The target is an acyltransferase from an unclassified Moorena, and the sequence shown may be only one domain of it. Enzymes of this kind transfer acyl groups between molecules.

Target sequence: MRCTRCHIQTHPGSSITIGNGTRIHTRSEVKGDVAIGNSVCCAANVFISSGRHMYDYVPELTINEQDQKYLEDHGKNYSNPIVISDNCWLGINVVVTEGITIGSGCVIGANTVATKNIPPYSVAGGVPAKVLKKRLP

The binder is a nanobody of 115 residues, numbered here sequentially along the chain, not by an antibody scheme.

Starting binder sequence: EVQLVESGGGLVQTGDSLRLSCAASGSISGINYMAWFRQAPGKQRELVARVLVNGNTRYADFAKVRFTISRDTAKQTVYLQMSSLRPEDTAVYYCAVGIDRRIYWGQGTQVTVSS

Here is the predicted structure of the unmutated complex.
């Protein structure tokens, strides 16, 4: 794994694993409970986070109050694991949100926000991401 | 509609073993992970162990030595093998399954460990 001028940060109760041959470029961030496979290419400024703020936990409270209540109730901040499988290329400024899997061999276009699972060998793009085509016939 | 059916709980003695099972059915394509949580009376629900779709496992500190999580992908079933049980392991154990940013919960199975 190579990480040049990037942030890799776990939280209590989480772990980050990054496989062989994976490269993570400048300004990219990997936070929380995240598994990244082998031979993944993350371009610059990619954001991968298994966490989020609580907006739907106790909706009558402010966001910060909900986060604090969640922490008090559960002993840790909210996290929903992310898996990025082998042989993916994540373009510049890609965002991967909590609780999804990007299947093996995917190409994720620049400025994409992935909010749902992406099947293997897909080319995906957009906000929110959609599968544009398959890489293999 | 995701259905999670836990089984294997019960009353046991200190030092005993139990194996919990949780079978997932319904709209379950695209499972990202399966997990076990527990909640004792008056305490927070806490992770026991989880297994990601790629097989990667993680355990709470109290579980690392005594508990083993495993998954049968053909049956879409997750197991928790618990050994050397102690009274402090008494709790309702919940199965959890992550799919597409959502977390689904079973109804729980009671484990009671008497001294």
């Amino acid at each position: 794994m190579r990480c040049t001028r990037c942030h890799i940060q776990t939280h209590p109760g989480s772990s980050i694993t990054i496989g062989n041959g994976t490269r993570i470029h400048t300004r990219s961030e990997v936070k929380g409970d995240v598994a990244i496979g082998n031979s993944v290419c993350c371009a610059a400024n990619v954001f991968i986070s298994s966490g989020r703020h609580m907006y739907d936990y106790v909706p009558e409270l402010t966001i910060n109050e909900q986060d604090q209540k969640y922490l008090e109730d559960h002993g840790k901040n909210y996290s929903n694991p992310i898996v990025i499988s082998d042989n993916c290329w994540l373009g510049i400024n890609v965002v991967v949100t909590e609780g999804i899997t990007i299947g093996s061999g995917c190409v994720i276009g620049a400025n994409t926000v992935a909010t749902k699972n992406i099947p293997p060998y897909s080319v995906a793009g957009g906000v929110p991401a959609k599968v544009l085509k398959k890489r293999l016939p | 509609e995701v259905q999670l059916v836990e089984s294997g709980g019960g009353l046991v003695q200190t030092g005993d073993s139990l194996r919990l099972s949780c079978a997932a059915s319904g709209s379950i394509s695209g499972i990202n992970y399966m997990a076990w949580f527990r909640q004792a009376p008056g305490k927070q629900r806490e992770l026991v162990a989880r297994v990601l779709v790629n097989g990667n496992t993680r355990y709470a500190d109290f579980a690392k030595v005594r508990f083993t999580i495993s998954r049968d992908t053909a049956k879409q079933t997750v197991y928790l093998q618990m050994s050397s049980l102690r009274p402090e392991d008494t709790a309702v154990y919940y199965c959890a399954v992550g799919i597409d940013r959502r977390i689904y919960w079973g109804q729980g199975t009671q484990v009671t460990v008497s001294s």

All structures and outcomes below are computed by a prediction model; none is measured.

The site on the target mixes nonpolar patches (P81, V83, I100, I118) with acidic residues (D33, E98) and exposed loop backbone around G13, G99 and N117. In the starting model, the binder's CDR2 lies over P81 and V83, with R50 forming a salt bridge to the target's D33. Its CDR3 runs along E98 to N117, CDR1 reaches N80, P81 and N117, and framework residue Q44 touches the E72 to G75 stretch. Each mutant below is compared with the parent sequence, meaning the best design so far.

## Mutant 1: V53M + I103F

This mutant is predicted to bind far worse, and the parent sequence stays as it is. In the parent, the binder's V53 (CDR2) packs against the target's V83, and I103 (CDR3) against Y78 and N80. With both changes, the model no longer places the binder reliably, so there are no new contacts to compare. The contacts cannot say which change is responsible, or why.

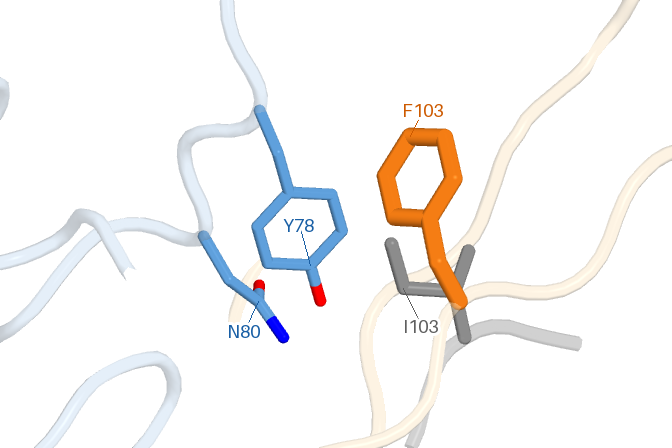
Close-up of I103F, with the old side chain in gray, the new one in orange and the target's Y78 and N80 in blue. The close-ups each come from a single predicted structure, whose polar contacts are dashed; the description keeps to bonds found in a majority of the models.

## Mutant 2: D100K + R101S

The calculation strongly disfavors this pair in CDR3, and neither change is kept. In the parent, the binder's D100 lies against the target's K116 and N117, while R101 forms a salt bridge with E98 and backbone hydrogen bonds with N80 and G99. The mutant has no dependable pose. A likely factor is that serine, short and uncharged, cannot replace arginine's salt bridge to E98.

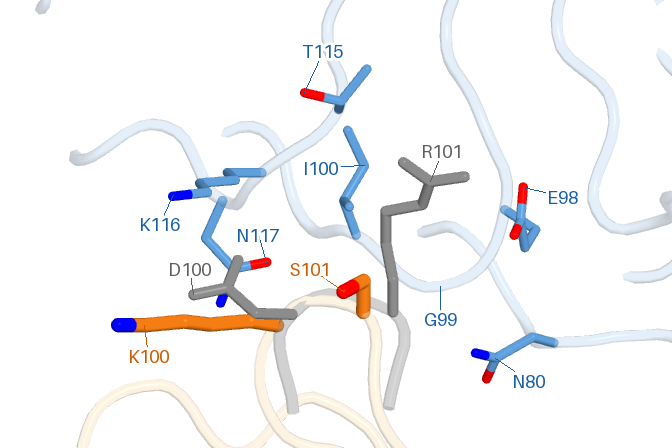
R101S and D100K, with the mutant laid onto the parent's pose, near the target's N80, E98, G99, I100, T115, K116 and N117.

## Mutant 3: G30M + V53F

This mutant is predicted to bind better and becomes the parent sequence. In CDR1, M30 keeps glycine's backbone hydrogen bond to the target's N117 and adds packing on T101, N117, I118 and P119. In CDR2, F53 packs on T101 where valine met V83. Elsewhere, the binder's R58 gains a salt bridge with D33, while N56 loses its hydrogen bond to T17. Methionine probably helps by offering nonpolar surface that glycine lacks, but the two changes are not tested apart.

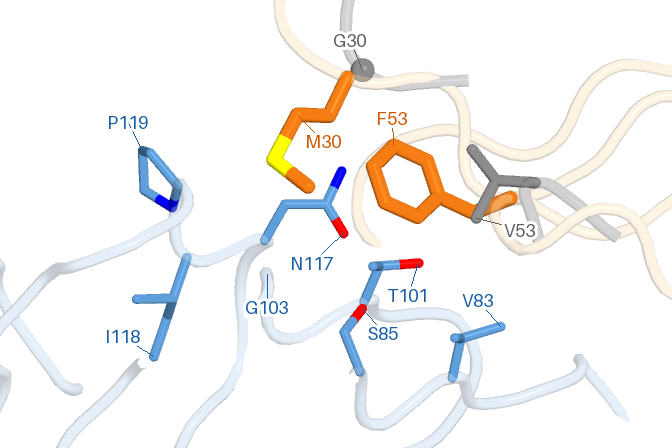
Close-up of G30M and V53F beside the target's V83, S85, T101, G103, N117, I118 and P119.

## Mutant 4: D100N + R101K

Together these CDR3 changes are predicted to be helpful, and both are carried forward. N100 keeps the contacts of D100 with the target's K116 and N117. K101 preserves arginine's salt bridge to E98 and its backbone hydrogen bonds, and its side chain adds hydrogen bonds to T97 and to the backbone of E98. Those additions may explain the gain, although the binder's Y33 loses its hydrogen bond to N80 and Q44 loses some contacts.

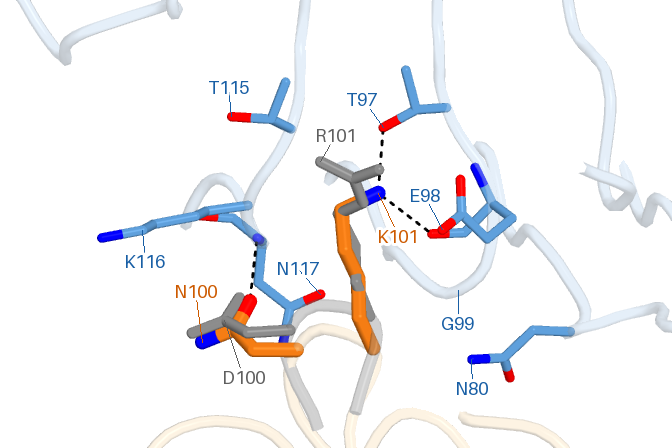
Close-up of R101K and D100N beside the target's N80, T97, E98, G99, T115, K116 and N117.

## Mutant 5: R58K + I99L

This pair is predicted to be harmless, with binding about the same, so the parent sequence is retained. In CDR2, K58 keeps the side-chain hydrogen bond to the backbone of the target's G13 and the salt bridge with D33, but gives up packing on S14 and sits near the like-charged K76. In CDR3, I99 has no steady contact with the target, and L99 makes only a faint one with N117. The conserved positive charge at 58 plausibly accounts for the small effect.

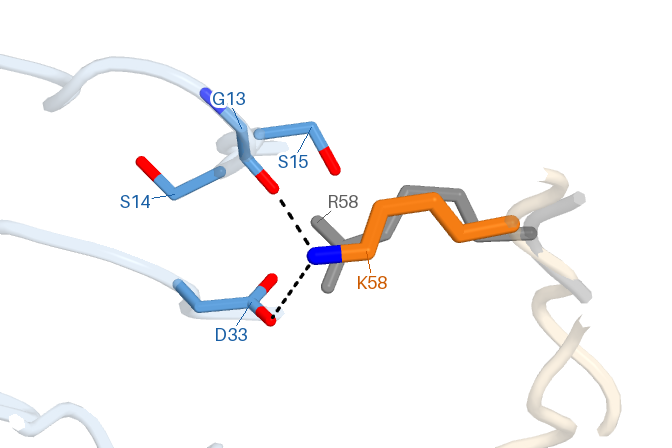
Close-up of R58K beside the target's G13, S14, S15 and D33.

## Mutant 6: R58Q + N100Q

Predicted binding is worse, and the parent sequence is unchanged. Q58 loses arginine's contacts with the target's G13, S14 and D33, and gains a hydrogen bond to S15. Q100 still packs on K116 and N117 but makes one fewer hydrogen bond to N117. The neighboring K101 also loses its backbone hydrogen bonds to N80 and G99. Neutral glutamine cannot form the salt bridge to D33, which is one probable cost; the share due to N100Q is unknown.

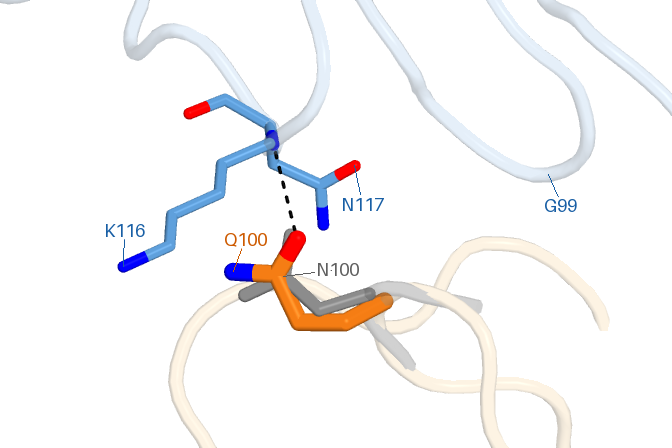
Close-up of N100Q beside the target's G99, K116 and N117.

## Mutant 7: R50H + N54L

The calculation disfavors this CDR2 pair, and it is not adopted. R50's salt bridge with the target's D33 gives way to slight contact between H50 and both D33 and P81. L54, by contrast, widens the packing of N54 on V83 to include A35 and S85. The lost charge pairing probably outweighs the added nonpolar contact, though L54 itself could also contribute to the loss.

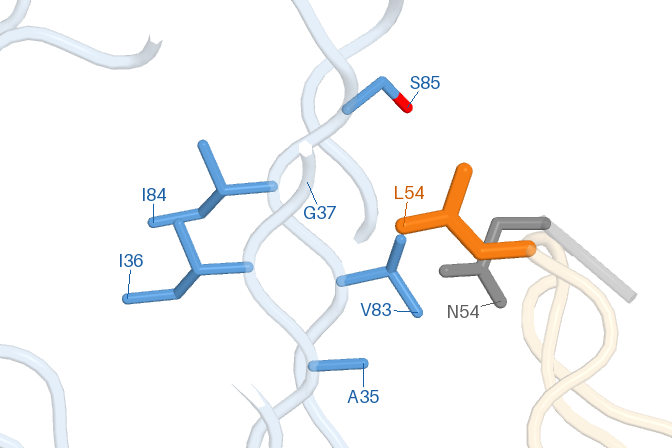
Close-up of N54L beside the target's A35, I36, G37, V83, I84 and S85.

## Mutant 8: Y33R + K101R

This mutant is predicted to bind far worse, leaving the parent sequence in place. In CDR1, R33 hydrogen-bonds to the target's N80 but loses tyrosine's packing on P81. In CDR3, R101 keeps the salt bridge with E98, yet drops its backbone hydrogen bonds to N80 and G99 and its packing on I100. Replacing an aromatic ring with a charged chain beside P81 is a likely problem, but the pair does not isolate it.

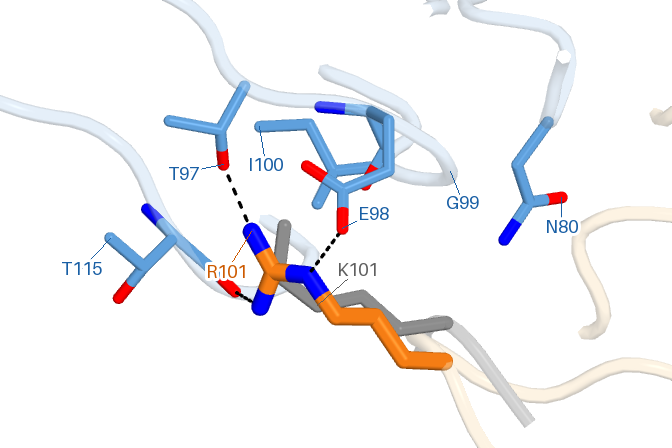
Close-up of K101R beside the target's N80, T97, E98, G99, I100 and T115.

## Mutant 9: L52T + F53P

A large loss in binding is predicted, and both changes are dropped. These CDR2 residues supply nonpolar surface: in the parent, L52 packs on the target's P81 and V83, and F53 on V83 and T101. T52 keeps only V83, and P53 makes slight contact with V83 alone. The smaller side chains probably cover too little of this patch, and the binder's N54 loses its contact with V83 as well.

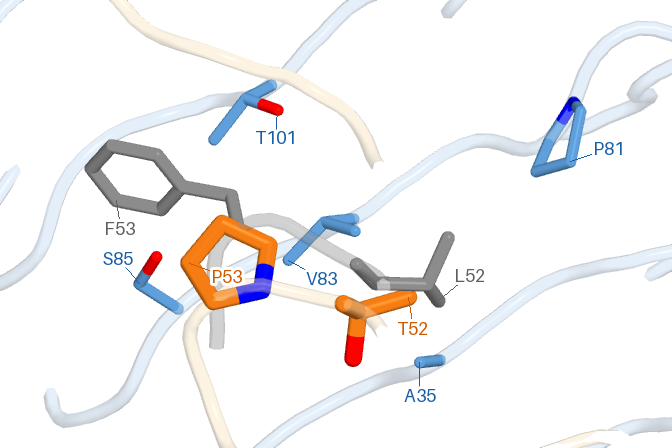
Close-up of L52T and F53P beside the target's A35, P81, V83, S85 and T101.

## Mutant 10: R50S + N56D

The calculation strongly disfavors this mutant, so the parent sequence stands. S50 gives up the salt bridge with the target's D33 and hydrogen-bonds to E60 instead. D56 replaces a faint contact with T17 by a salt bridge to K69, but lies near the like-charged D73. The whole binder also shifts, and M30 loses its backbone hydrogen bond to N117. Serine's lack of charge to pair with D33 is a plausible cause, though the shift blurs the comparison.

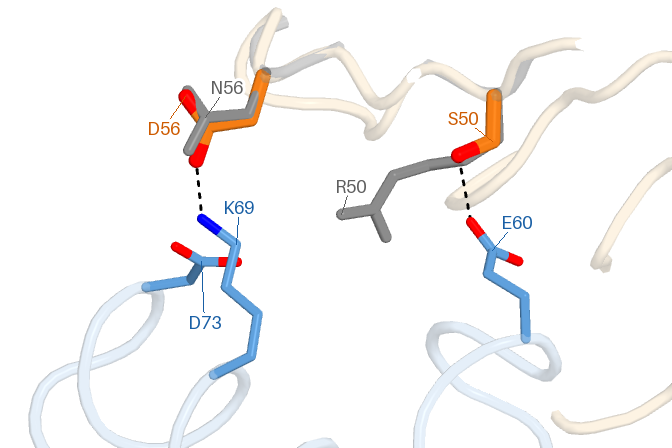
N56D and R50S, with the parent binder laid onto the mutant's pose, near the target's E60, K69 and D73.

## Mutant 11: S29D + Y33F

This CDR1 pair is predicted to bind better and becomes the parent sequence. Neither S29 nor D29 has a steady contact with the target, so the contacts do not reveal what D29 does. F33 keeps tyrosine's packing on P81. Tyrosine's hydroxyl had no hydrogen bond to the target in the parent, so removing that polar group may cost little. Elsewhere, the binder's Q44 regains contacts with E72 and H74, while N100 loses a hydrogen bond to N117.

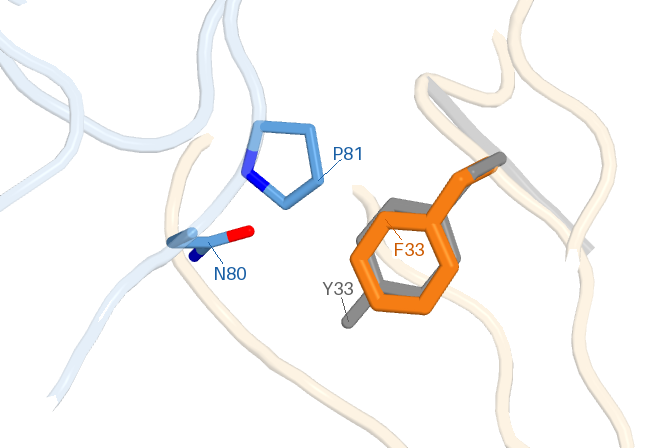
Close-up of Y33F beside the target's N80 and P81.

## Mutant 12: R50S + N56W

Predicted binding is worse, and the parent sequence remains. S50 has no steady contact where R50 paired with the target's D33. W56 adds broad packing on T17, A35 and I36, in place of asparagine's faint touch on T17. Even this large aromatic surface does not make up for the rest of the mutant, and the missing salt bridge at 50 is the likeliest reason.

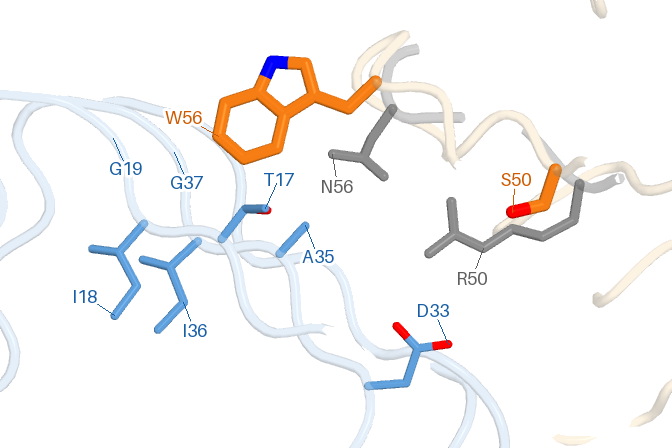
Close-up of N56W and R50S beside the target's T17, I18, G19, D33, A35, I36 and G37.

## Mutant 13: F53V + K101R

The calculation disfavors this return to the starting residues at both positions, and neither is carried forward. V53 packs on the target's V83 instead of T101. R101 retains the salt bridge with E98 and the backbone hydrogen bonds to N80 and G99, but loses lysine's side-chain hydrogen bonds to T97 and the backbone of E98. Those missing hydrogen bonds may matter, as may the smaller side chain at 53.

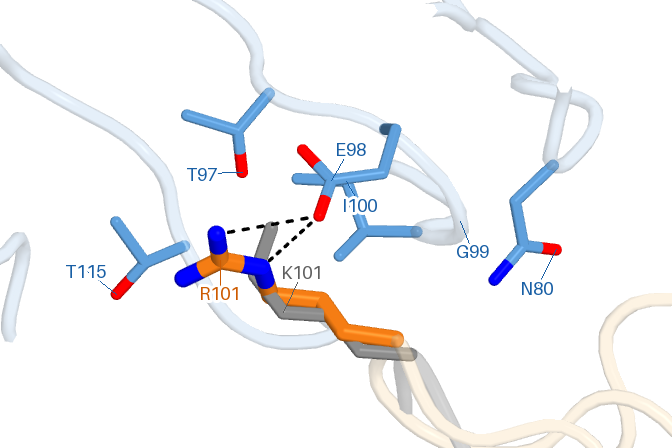
Close-up of K101R beside the target's N80, T97, E98, G99, I100 and T115.

## Mutant 14: M30D + I103D

This mutant is predicted to be severely harmful, and the parent sequence is kept. D30 has no steady contact, whereas M30 packs on the target's T101, N117 and I118. D103 leaves N80 for Y70 and Y78 as the binder shifts position. Putting negative charge in place of two nonpolar side chains is a probable cause, but the altered pose prevents a residue-by-residue account.

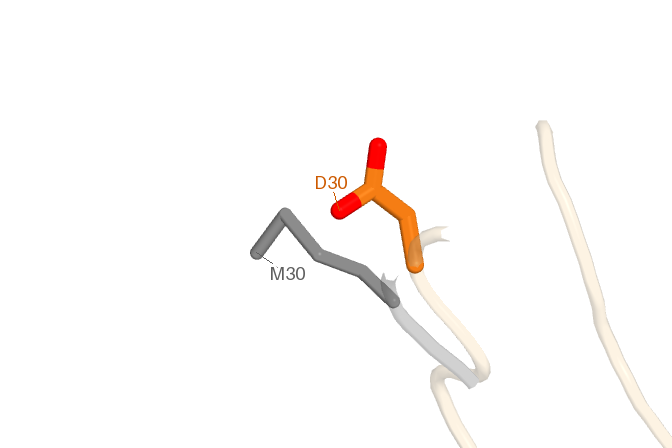
M30D, with the parent binder laid onto the mutant's pose; no target residue is close enough to be drawn.

## Mutant 15: F33Y + F53V

Worse binding is predicted, and the parent sequence does not change. Y33 keeps its packing on the target's P81 and recovers a hydrogen bond to N80. V53 moves from T101 to V83. Elsewhere, the binder's R58 loses its salt bridge with D33, and I103 its contact with N80. The extra hydrogen bond evidently does not compensate, perhaps because valine offers less nonpolar surface than phenylalanine.

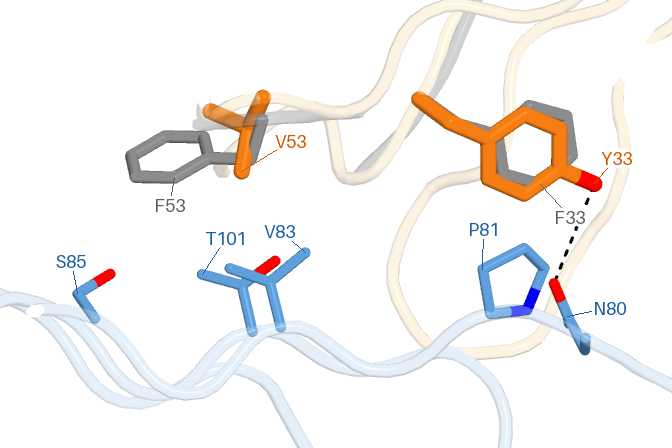
Close-up of F53V and F33Y beside the target's N80, P81, V83, S85 and T101.

## Mutant 16: R50K + L52V

The predicted loss is large, and both changes are set aside. K50 still forms a salt bridge with the target's D33, so the loss of that pairing cannot be the explanation here. V52 loses leucine's packing on P81 and V83 and makes only slight contact with A35. Valine's shorter side chain probably leaves this nonpolar patch poorly covered, although a cost from K50 is not excluded.

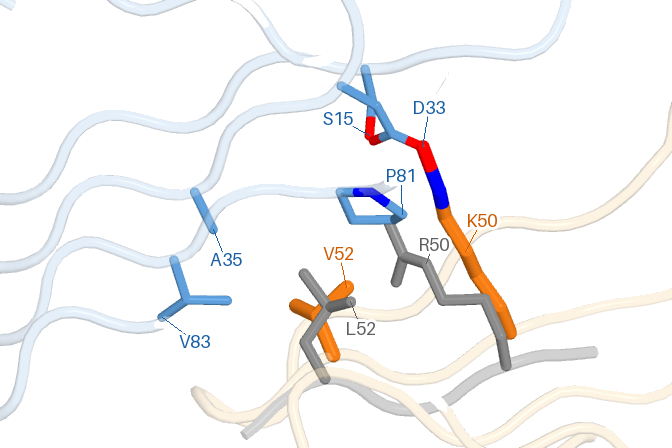
Close-up of L52V and R50K beside the target's S15, D33, A35, P81 and V83.

## Mutant 17: N32D + I103V

This mutant is predicted to bind far worse, and the parent sequence stands. In the parent, the binder's N32 packs on the target's I100 and hydrogen-bonds to T101, N117 and the backbone of G99, while I103 packs on N80. The model finds no trustworthy pose for the mutant, so its contacts cannot explain the loss or divide it between the two changes.

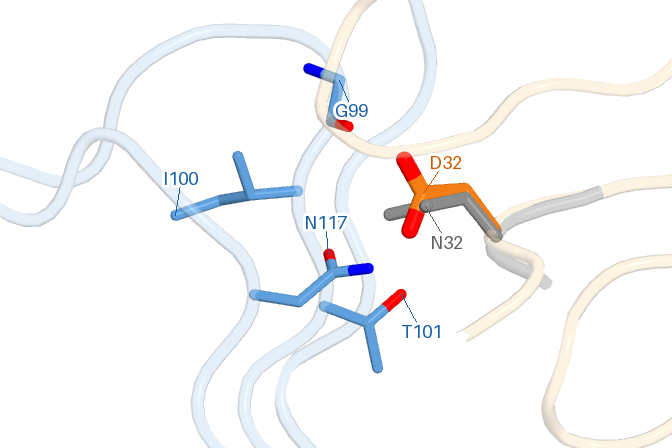
N32D, with the mutant laid onto the parent's pose, near the target's G99, I100, T101 and N117.

## The best design

The best design is the parent sequence established by S29D + Y33F. It also carries G30M, V53F, D100N and R101K, and is predicted to bind far better than the starting sequence.

Final binder sequence: EVQLVESGGGLVQTGDSLRLSCAASGSIDMINFMAWFRQAPGKQRELVARVLFNGNTRYADFAKVRFTISRDTAKQTVYLQMSSLRPEDTAVYYCAVGINKRIYWGQGTQVTVSS

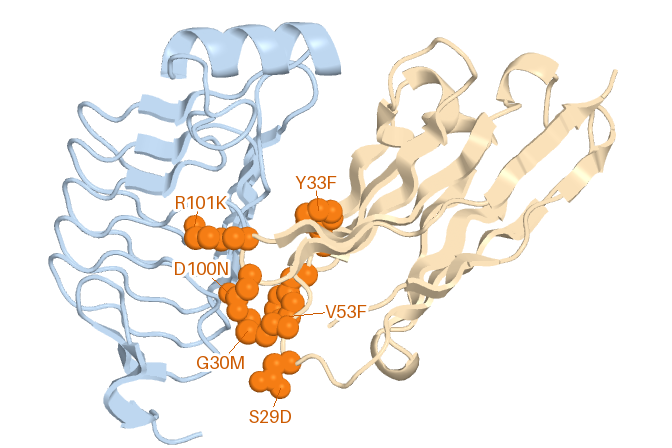
The whole final complex, with the target in pale blue, the binder in pale orange and the side chains that differ from the start as orange spheres.

## What this target wants from a binder

The predictions favor a positive charge facing the target's D33. Every mutant that removes R50's charge is worse, and lysine there is tested only alongside a harmful partner. At 58, arginine and lysine seem interchangeable, while glutamine appears in a worse mutant. A positive charge at 101 suits E98, with lysine favored over arginine, though always in paired changes.

Nonpolar side chains suit the patch around P81, V83 and T101. Leucine at 52 looks important, since both smaller replacements accompany large losses. Phenylalanine is favored at 53, an aromatic ring at 33 and methionine at 30. Isoleucine at 103 is best left alone: phenylalanine, aspartate and valine all appear in much worse mutants, without a clear reason. Asparagine is the favored choice at 100, and N32 is worth keeping for its several contacts.

What to avoid is charge beside P81 or at position 30, and the exchange of R50 for new contacts at 54 or 56. Because the changes come in pairs, most of these preferences remain provisional.